User: The target is the nitrile hydratase activator from Actinomycetes: MSEDTLTDRLPATGTAAPPRDNGELVFTEPWEATAFGVAIALSDQKSYEWEFFRQRLIHSIAEANGCEAYYESWTKALEASVVDSGLISEDEIRERMESMAIID

The starting binder is a nanobody: QVQLQESGGGLVQPGGSLRLSCAASGYISEYDILNWVRQAPGEGREWVSGIFVSGGFKYYADSVKGRFTIARDNVKNTLYLLMDSLKSDDTAVYYCARQDVLPTILSLETYWGQGTQVTVSS

This is the structural model for those sequences.
């Protein structure tokens, strides 16, 4: 997979666009990159379609109404996508999302 | 099973440069994230930089942005950290870490190397 493939599905502008610096994606914490990678991997493996996740991302950002960081909204969308697709329970996904950090 | 072996650490003066290597043996999935993590004496581990195996997208901690460069050689299966403009507070043991993002459904595992010492002192 090329870098272009990873970013082709991502909005370039607007509130749903991931944070960028000089056109490149930025992550301030490693858990943000992990949450990004998990969402992509699950879609590539057909656990859900990308549009399924994208709709939940837009909803989560709108619900936040500017009151949370972008990747907090991303993580909520990921949780909703996994639960709504029937992959695992809400309690199970919460525990796994908490384990995404390389560093405590 | 992937095993990770770091090398290239050493003693340098402030403002100096080093290149760390991490040789990986075994299969690395396109969904893996490869990382450098450091631990200064008496402190916890601090994440330094990461790279997605797929697409080669790179990201950095604020403390090293602009000074460090992460890179990967897919053919040699080797991860690099190019460290420039080194400061005394960069002194640490540097670890290569592989995060397997999806070995099964949402099972996240982190595999660590043994570390290489970097010392920045005048």
């Amino acid at each position: 997979m090329s870098e272009d493939t990873l970013t082709d599905r991502l909005p370039a502008t607007g509130t749903a666009a991931p944070p960028r610096d000089n056109g490149e994606l930025v992550f301030t914490e490693p858990w943000e990159a992990t949450a990004f990678g998990v969402a992509i991997a699950l879609s590539d493996q057909k656990s859900y379609e990308w549009e399924f996740f994208r709709q939940r991302l837009i909803h989560s950002i709108a619900e936040a109404n500017g009151c949370e960081a972008y990747y907090e909204s991303w993580t909520k969308a990921l949780e909703a996508s996994v639960v709504d697709s029937g992959l695992i329970s809400e309690d199970e996904i919460r525990e796994r999302m908490e384990s995404m950090a390389i560093i405590d | 099973q992937v095993q990770l072996q770091e090398s290239g650490g050493g003693l340098v003066q402030p403002g100096g440069s080093l290149r760390l290597s991490c040789a990986a043996s075994g299969y690395i999935s396109e969904y893996d994230i490869l990382n450098w993590v450091r631990q200064a004496p008496g402190e916890g581990r601090e994440w330094v930089s990461g790279i997605f195996v797929s697409g080669g997208f790179k990201y950095y901690a604020d403390s090293v942005k602009g000074r460090f460069t992460i890179a990967r050689d897919n053919v040699k299966n080797t991860l690099y950290l190019l460290m420039d403009s080194l400061k005394s507070d960069d002194t640490a043991v540097y670890y290569c870490a592989r995060q397997d993002v999806l070995p099964t459904i949402l099972s996240l595992e982190t595999y660590w190397g043994q570390g290489t010492q970097v010392t920045v002192s005048s």

Where does it sit?

Model: It covers a largely nonpolar, mostly helical surface that includes target Ala33 to Asp44 and Arg96 to Ile103. Numbering is sequential along each chain, with no antibody scheme. All structures and binding effects here are computed, not measured.

User: What do the binder mutations I33D and Y59W do?

Model: Ile33 in CDR1 grazes target Ala33 and Thr34, while Tyr59 in CDR2 rests against target Phe27 and Ala33. The mutant comes out far behind the start in the prediction. It has no reliable pose, so its contacts are unknown, but a buried charge or an oversized ring could be responsible.

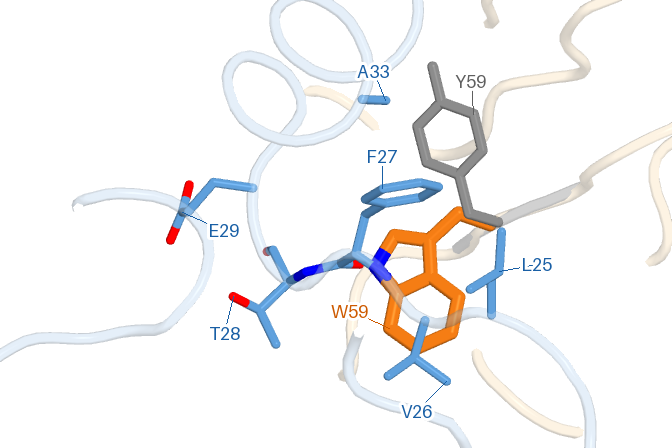
Y59W is overlaid on the starting pose near target Phe27 and Ala33, with the old side chain gray, the new one orange and target residues blue. These views use one predicted model apiece and draw its polar contacts as dashes; the text follows the consensus of the predictions, so the two can differ.

User: And V101S with L108H, in CDR3?

Model: Val101 touches target Val38, and Leu108 touches target Met100. This pair is computed to be strongly unfavorable. No dependable pose emerges; polar groups probably suit these greasy partners poorly.

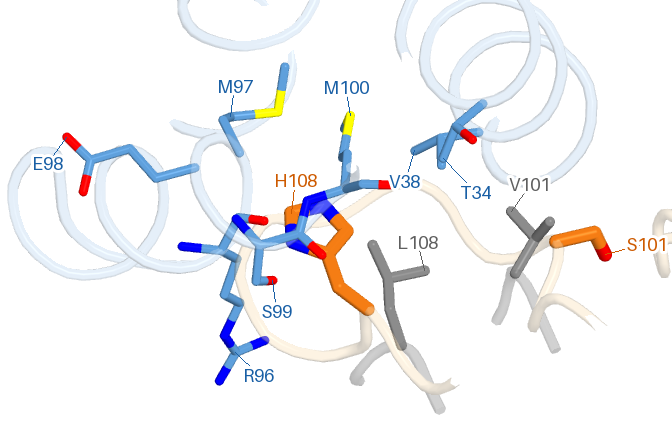
V101S and L108H are overlaid on the starting pose near target Val38 and Met100.

User: What about N35Q and Q99Y?

Model: Asn35 in CDR1 and Gln99 in CDR3 both contact target Ile102, and the glutamine hydrogen-bonds to target Thr34 and the Met100 backbone. In the prediction, the mutant comes out far behind. Its placement is uncertain, but larger side chains may disrupt those bonds.

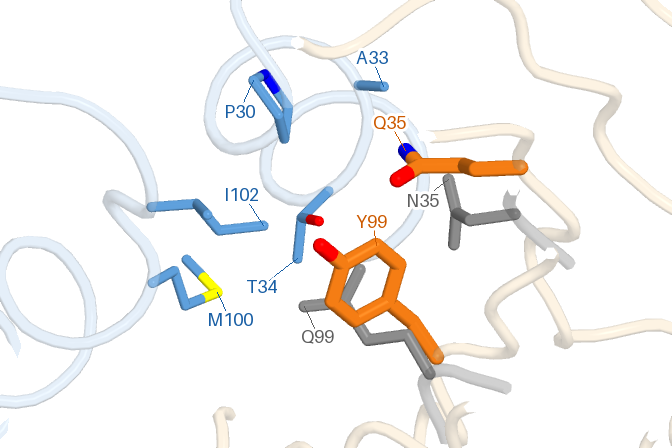
N35Q and Q99Y appear with target Thr34, Met100 and Ile102.

User: How do Y31W and S54W fare?

Model: Tyr31 in CDR1 lies against target Ala41 and Asp44, and Ser54 in CDR2 hydrogen-bonds to the target Met1 backbone. The change is computed to be very unfavorable. Without a trustworthy pose, crowding by two tryptophans is only a guess.

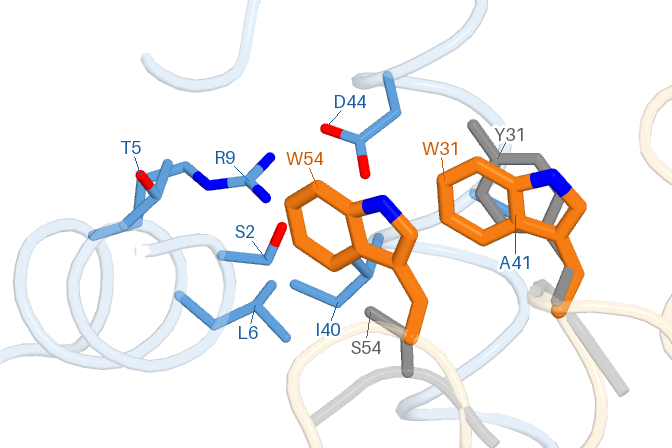
Y31W and S54W appear with target Leu6, Ala41 and Asp44.

User: What happens with Q99I and I105T?

Model: Gln99 bridges target Thr34 and Met100, while the backbone of Ile105 in CDR3 hydrogen-bonds to target Arg96. This mutant comes out far behind in the prediction, with no settled pose. Isoleucine cannot replace the glutamine's side-chain bonds, and threonine offers less nonpolar surface, so either could hurt.

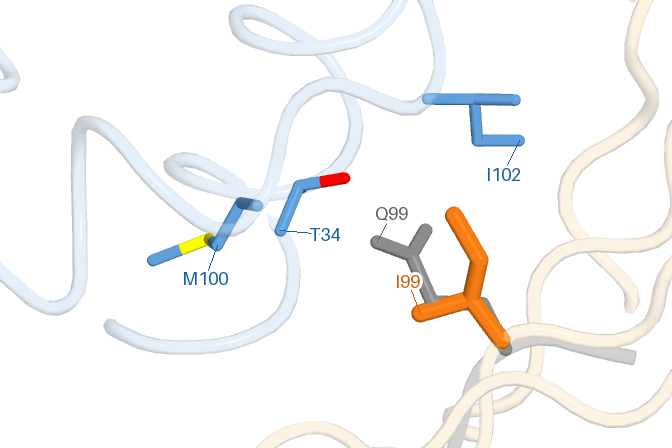
Q99I is shown with target Thr34, Met100 and Ile102.

User: And Y31D with L102E?

Model: Tyr31 and the CDR3 residue Leu102 both meet target Ala41, and the tyrosine also meets target Asp44. The pair is computed to be unfavorable. The geometry is unresolved, though that aspartate may repel the added acids.

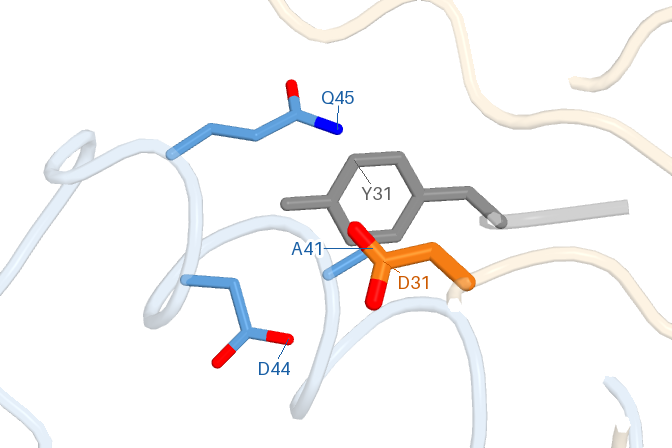
Y31D is shown with target Ala41, Asp44 and Gln45.

User: What of Y31M and I33Y?

Model: Tyr31 covers target Ala41 and Asp44, whereas Ile33 only brushes target Ala33 and Thr34. Together the mutations come out far behind in the prediction. No clear pose results; losing a ring at one site and squeezing one in at the other might spoil the fit.

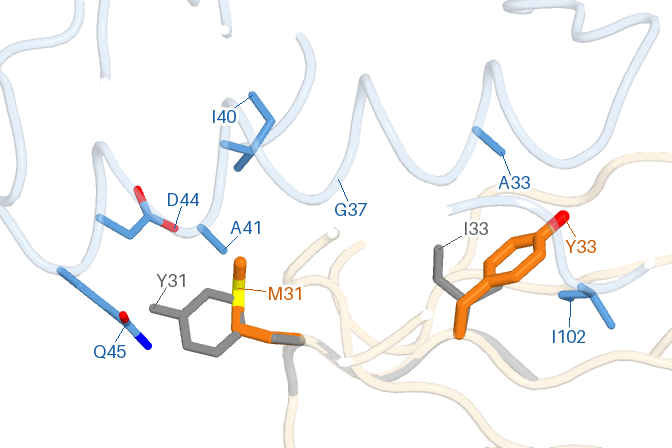
Y31M and I33Y are overlaid on the starting pose near target Ala33, Ala41 and Asp44.

User: How about N35Y with L108Q?

Model: Asn35 sits against target Ile102, and Leu108 against target Met100. The combination is computed to be highly unfavorable. Its contacts cannot be assigned, but bulk at the first position or polarity at the second is a plausible cause.

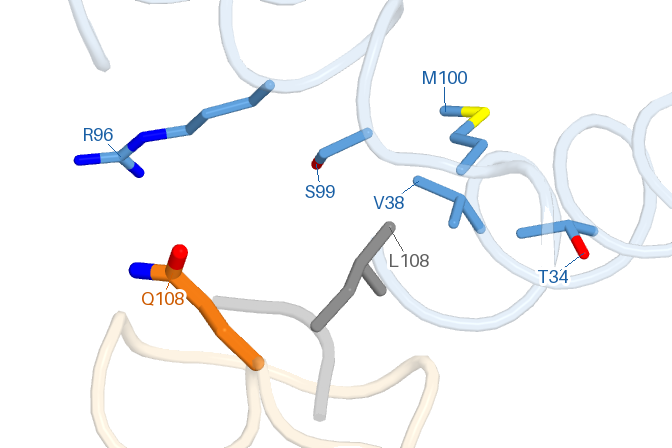
L108Q is overlaid on the starting pose near target Val38 and Met100.

User: What do F52L and Q99H do?

Model: Phe52 in CDR2 nestles among target Phe27, Ala33, Phe36 and Gly37, and Gln99 bonds to target Thr34 and Met100. The mutant comes out behind by a wide margin in the prediction. It lacks a firm pose; leucine may underfill the patch, and histidine may miss the glutamine's partners.

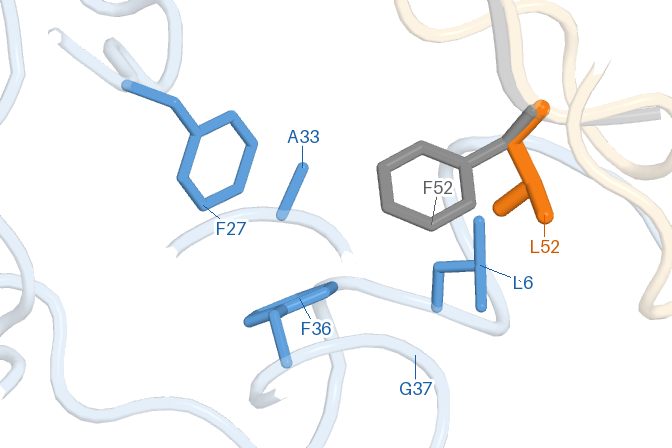
F52L is overlaid on the starting pose near target Phe27, Phe36 and Gly37.

User: And E30M with N35W?

Model: Glu30 in CDR1 scarcely reaches target Met1, while Asn35 contacts target Ile102. This is computed to be unfavorable. The pose is doubtful, but the result fits limited room around binder position 35.

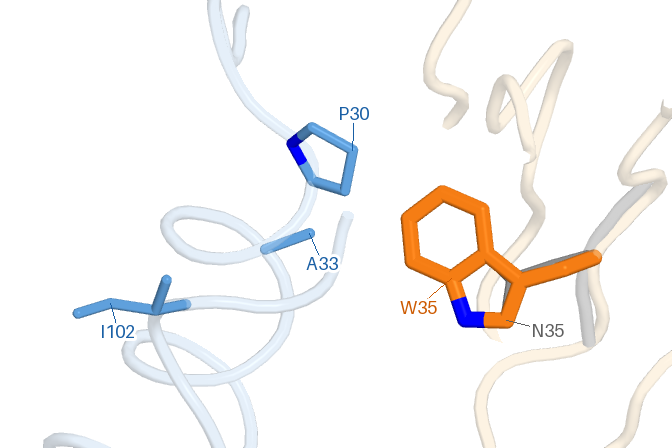
N35W appears with target Pro30, Ala33 and Ile102.

User: What about I33S and L108F?

Model: Ile33 skims target Ala33 and Thr34, and Leu108 leans on target Met100. In the prediction, this pair comes out behind. With no reliable contacts to go on, one possibility is that these sites prefer branched aliphatic shapes.

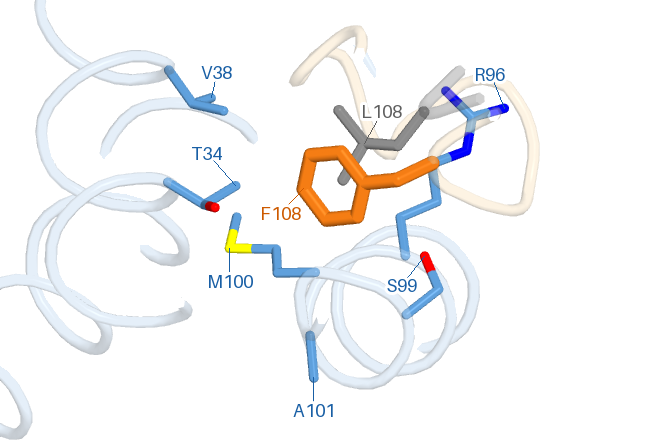
L108F is overlaid on the starting pose near target Val38 and Met100.

User: How do F52W and F57D fare?

Model: Both CDR2 phenylalanines touch target Phe27, and Phe57 also reaches target Leu25. Replacing them this way is computed to be strongly unfavorable. The mutant cannot be placed with confidence; tryptophan may be too large, and aspartate is costly to bury.

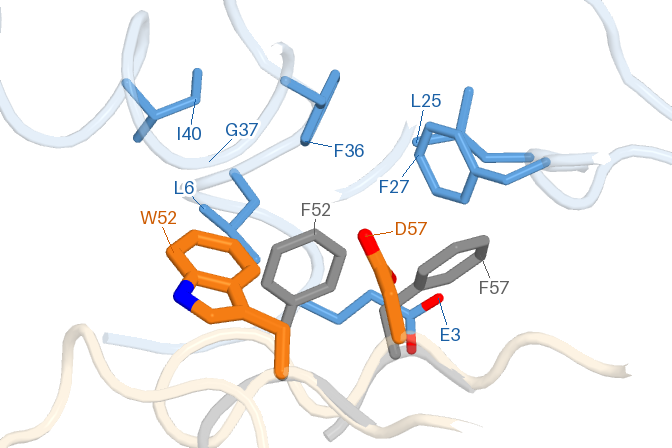
F52W and F57D are overlaid on the starting pose near target Leu25, Phe27 and Phe36.

User: What happens with S54R and S107N?

Model: Ser54 bonds to the target Met1 backbone, and Ser107 in CDR3 has no lasting contact. The mutant comes out ahead in the prediction and becomes the best design so far, so both mutations carry forward.

Arg54 forms a salt bridge with target Asp44 and lies against target Leu6, though near the like charge of target Arg9. Asn107 only grazes target Arg96. Binder Phe57, Val101 and Leu108 gain contacts with target Phe36, Gly37 and Val38, respectively. Binder Phe52 loses target Phe27 and Ala33, and binder Gly55 loses its backbone bond to target Met1. The salt bridge is a plausible source of the gain, but neither mutation is tested alone.

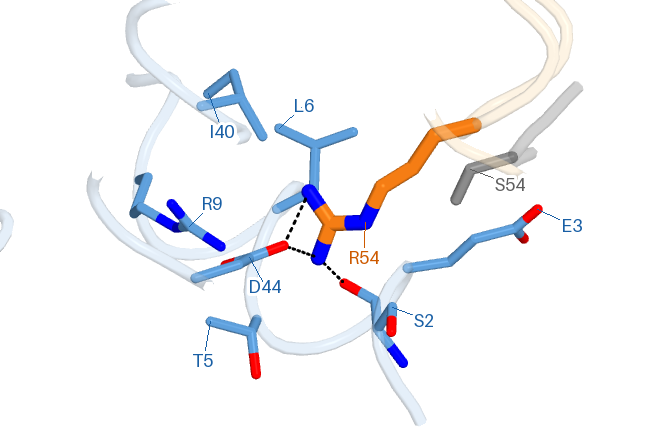
S54R is shown with target Leu6, Arg9 and Asp44.

User: On that design, what do E30V and F52W do?

Model: Glu30 now has no steady partner, and Phe52 rests on target Phe36 and Gly37. Against the best design so far, the pair is computed to be very unfavorable. The pose is unclear, but tryptophan may again crowd the target helix.

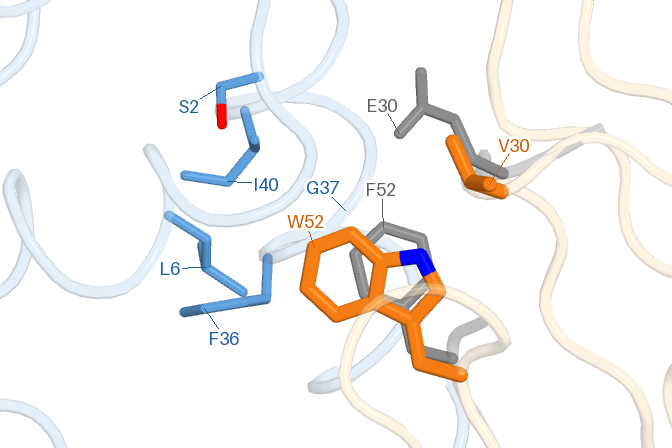
E30V and F52W appear with target Ser2, Phe36 and Gly37.

User: And R54S with V101E?

Model: Arg54 pairs with target Asp44, while Val101 touches target Thr34, Gly37 and Val38. This mutant comes out far behind in the prediction and has no convincing pose. Removing the salt bridge and putting a charge against the helix could both contribute.

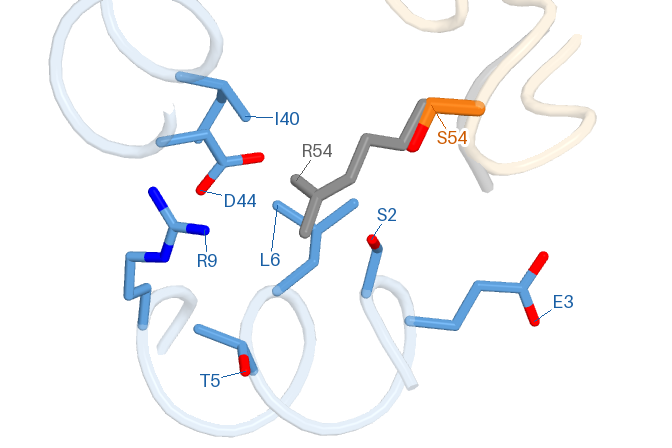
R54S is overlaid on the earlier pose near target Leu6, Arg9 and Asp44.

User: What about F57L and T104D?

Model: Phe57 contacts target Leu6, Leu25 and Phe36, and Thr104 in CDR3 has no stable contact. The pair is computed to be strongly favorable, and both mutations join the best design so far.

Asp104 makes a salt bridge with target Arg96, and Leu57 sits against target Leu25 and Phe27. Binder Phe52 picks up target Leu6 and regains target Phe27 and Ala33, while binder Ile33 and Val101 lose target Ala33 and Gly37, respectively. The charge pair may anchor CDR3, and the smaller leucine may let the neighboring ring settle, but their shares cannot be separated.

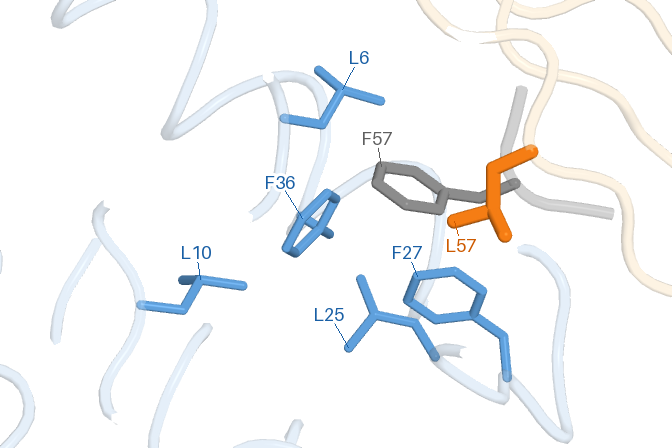
F57L is shown with target Leu6, Leu25, Phe27 and Phe36.

User: How do R54H and Q99H fare?

Model: Arg54 now hydrogen-bonds to target Thr5 as well as pairing with target Asp44, and Gln99 still links target Thr34 and Met100. In the prediction, the mutant comes out far behind the best design so far. Its pose is undetermined; the compact, mostly neutral histidine probably reproduces neither set of bonds.

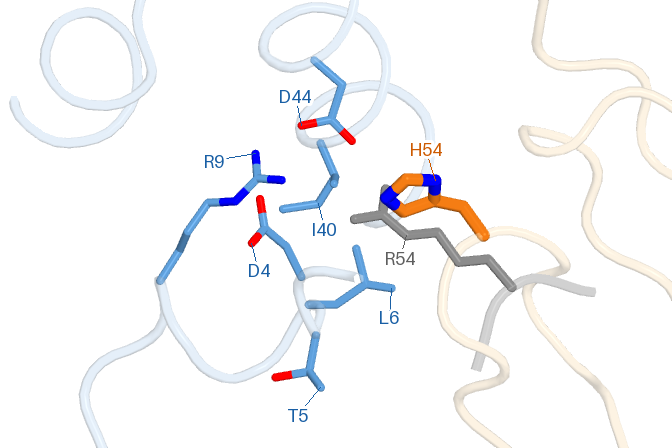
R54H appears with target Thr5, Arg9 and Asp44.

User: Which design is best overall?

Model: The one carrying S54R, F57L, T104D and S107N, which has a confidently modelled interface and comes out far ahead of the start in the prediction: QVQLQESGGGLVQPGGSLRLSCAASGYISEYDILNWVRQAPGEGREWVSGIFVRGGLKYYADSVKGRFTIARDNVKNTLYLLMDSLKSDDTAVYYCARQDVLPDILNLETYWGQGTQVTVSS

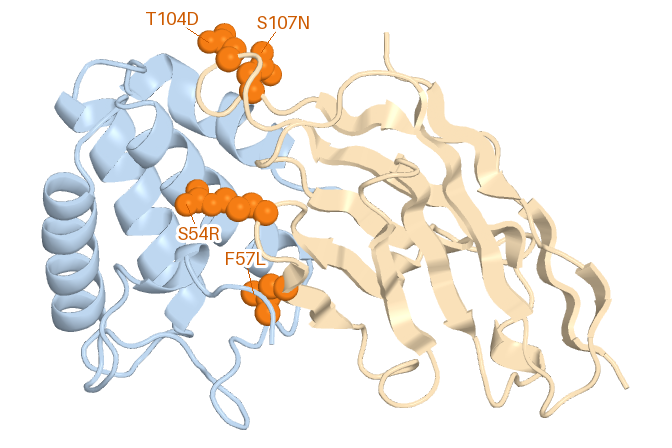
The whole complex shows the target in pale blue and the binder in pale orange, with side chains that differ from the start as orange spheres.

User: What does this target want from a binder?

Model: The predictions favor a close-fitting nonpolar core with two complementary charges: binder Arg54 facing target Asp44, and binder Asp104 facing target Arg96. In CDR2, they favor Phe52, Leu57 and Tyr59 around target Phe27. In CDR3, they favor aliphatic side chains, with Val101 and Leu108 on target Val38, and Ile105 and Leu106 on target Val82 and Ile88. Binder Gln99 supplies hydrogen bonds to target Thr34 and the Met100 backbone, and binder Tyr31 adds one to target Asp44.

They argue against extra bulk at binder positions 35 and 52, polar groups at 57, 101 and 108, acids near target Asp44, and replacing binder Tyr31 or Gln99. Because every mutant changes two residues, these preferences for single positions remain inferences.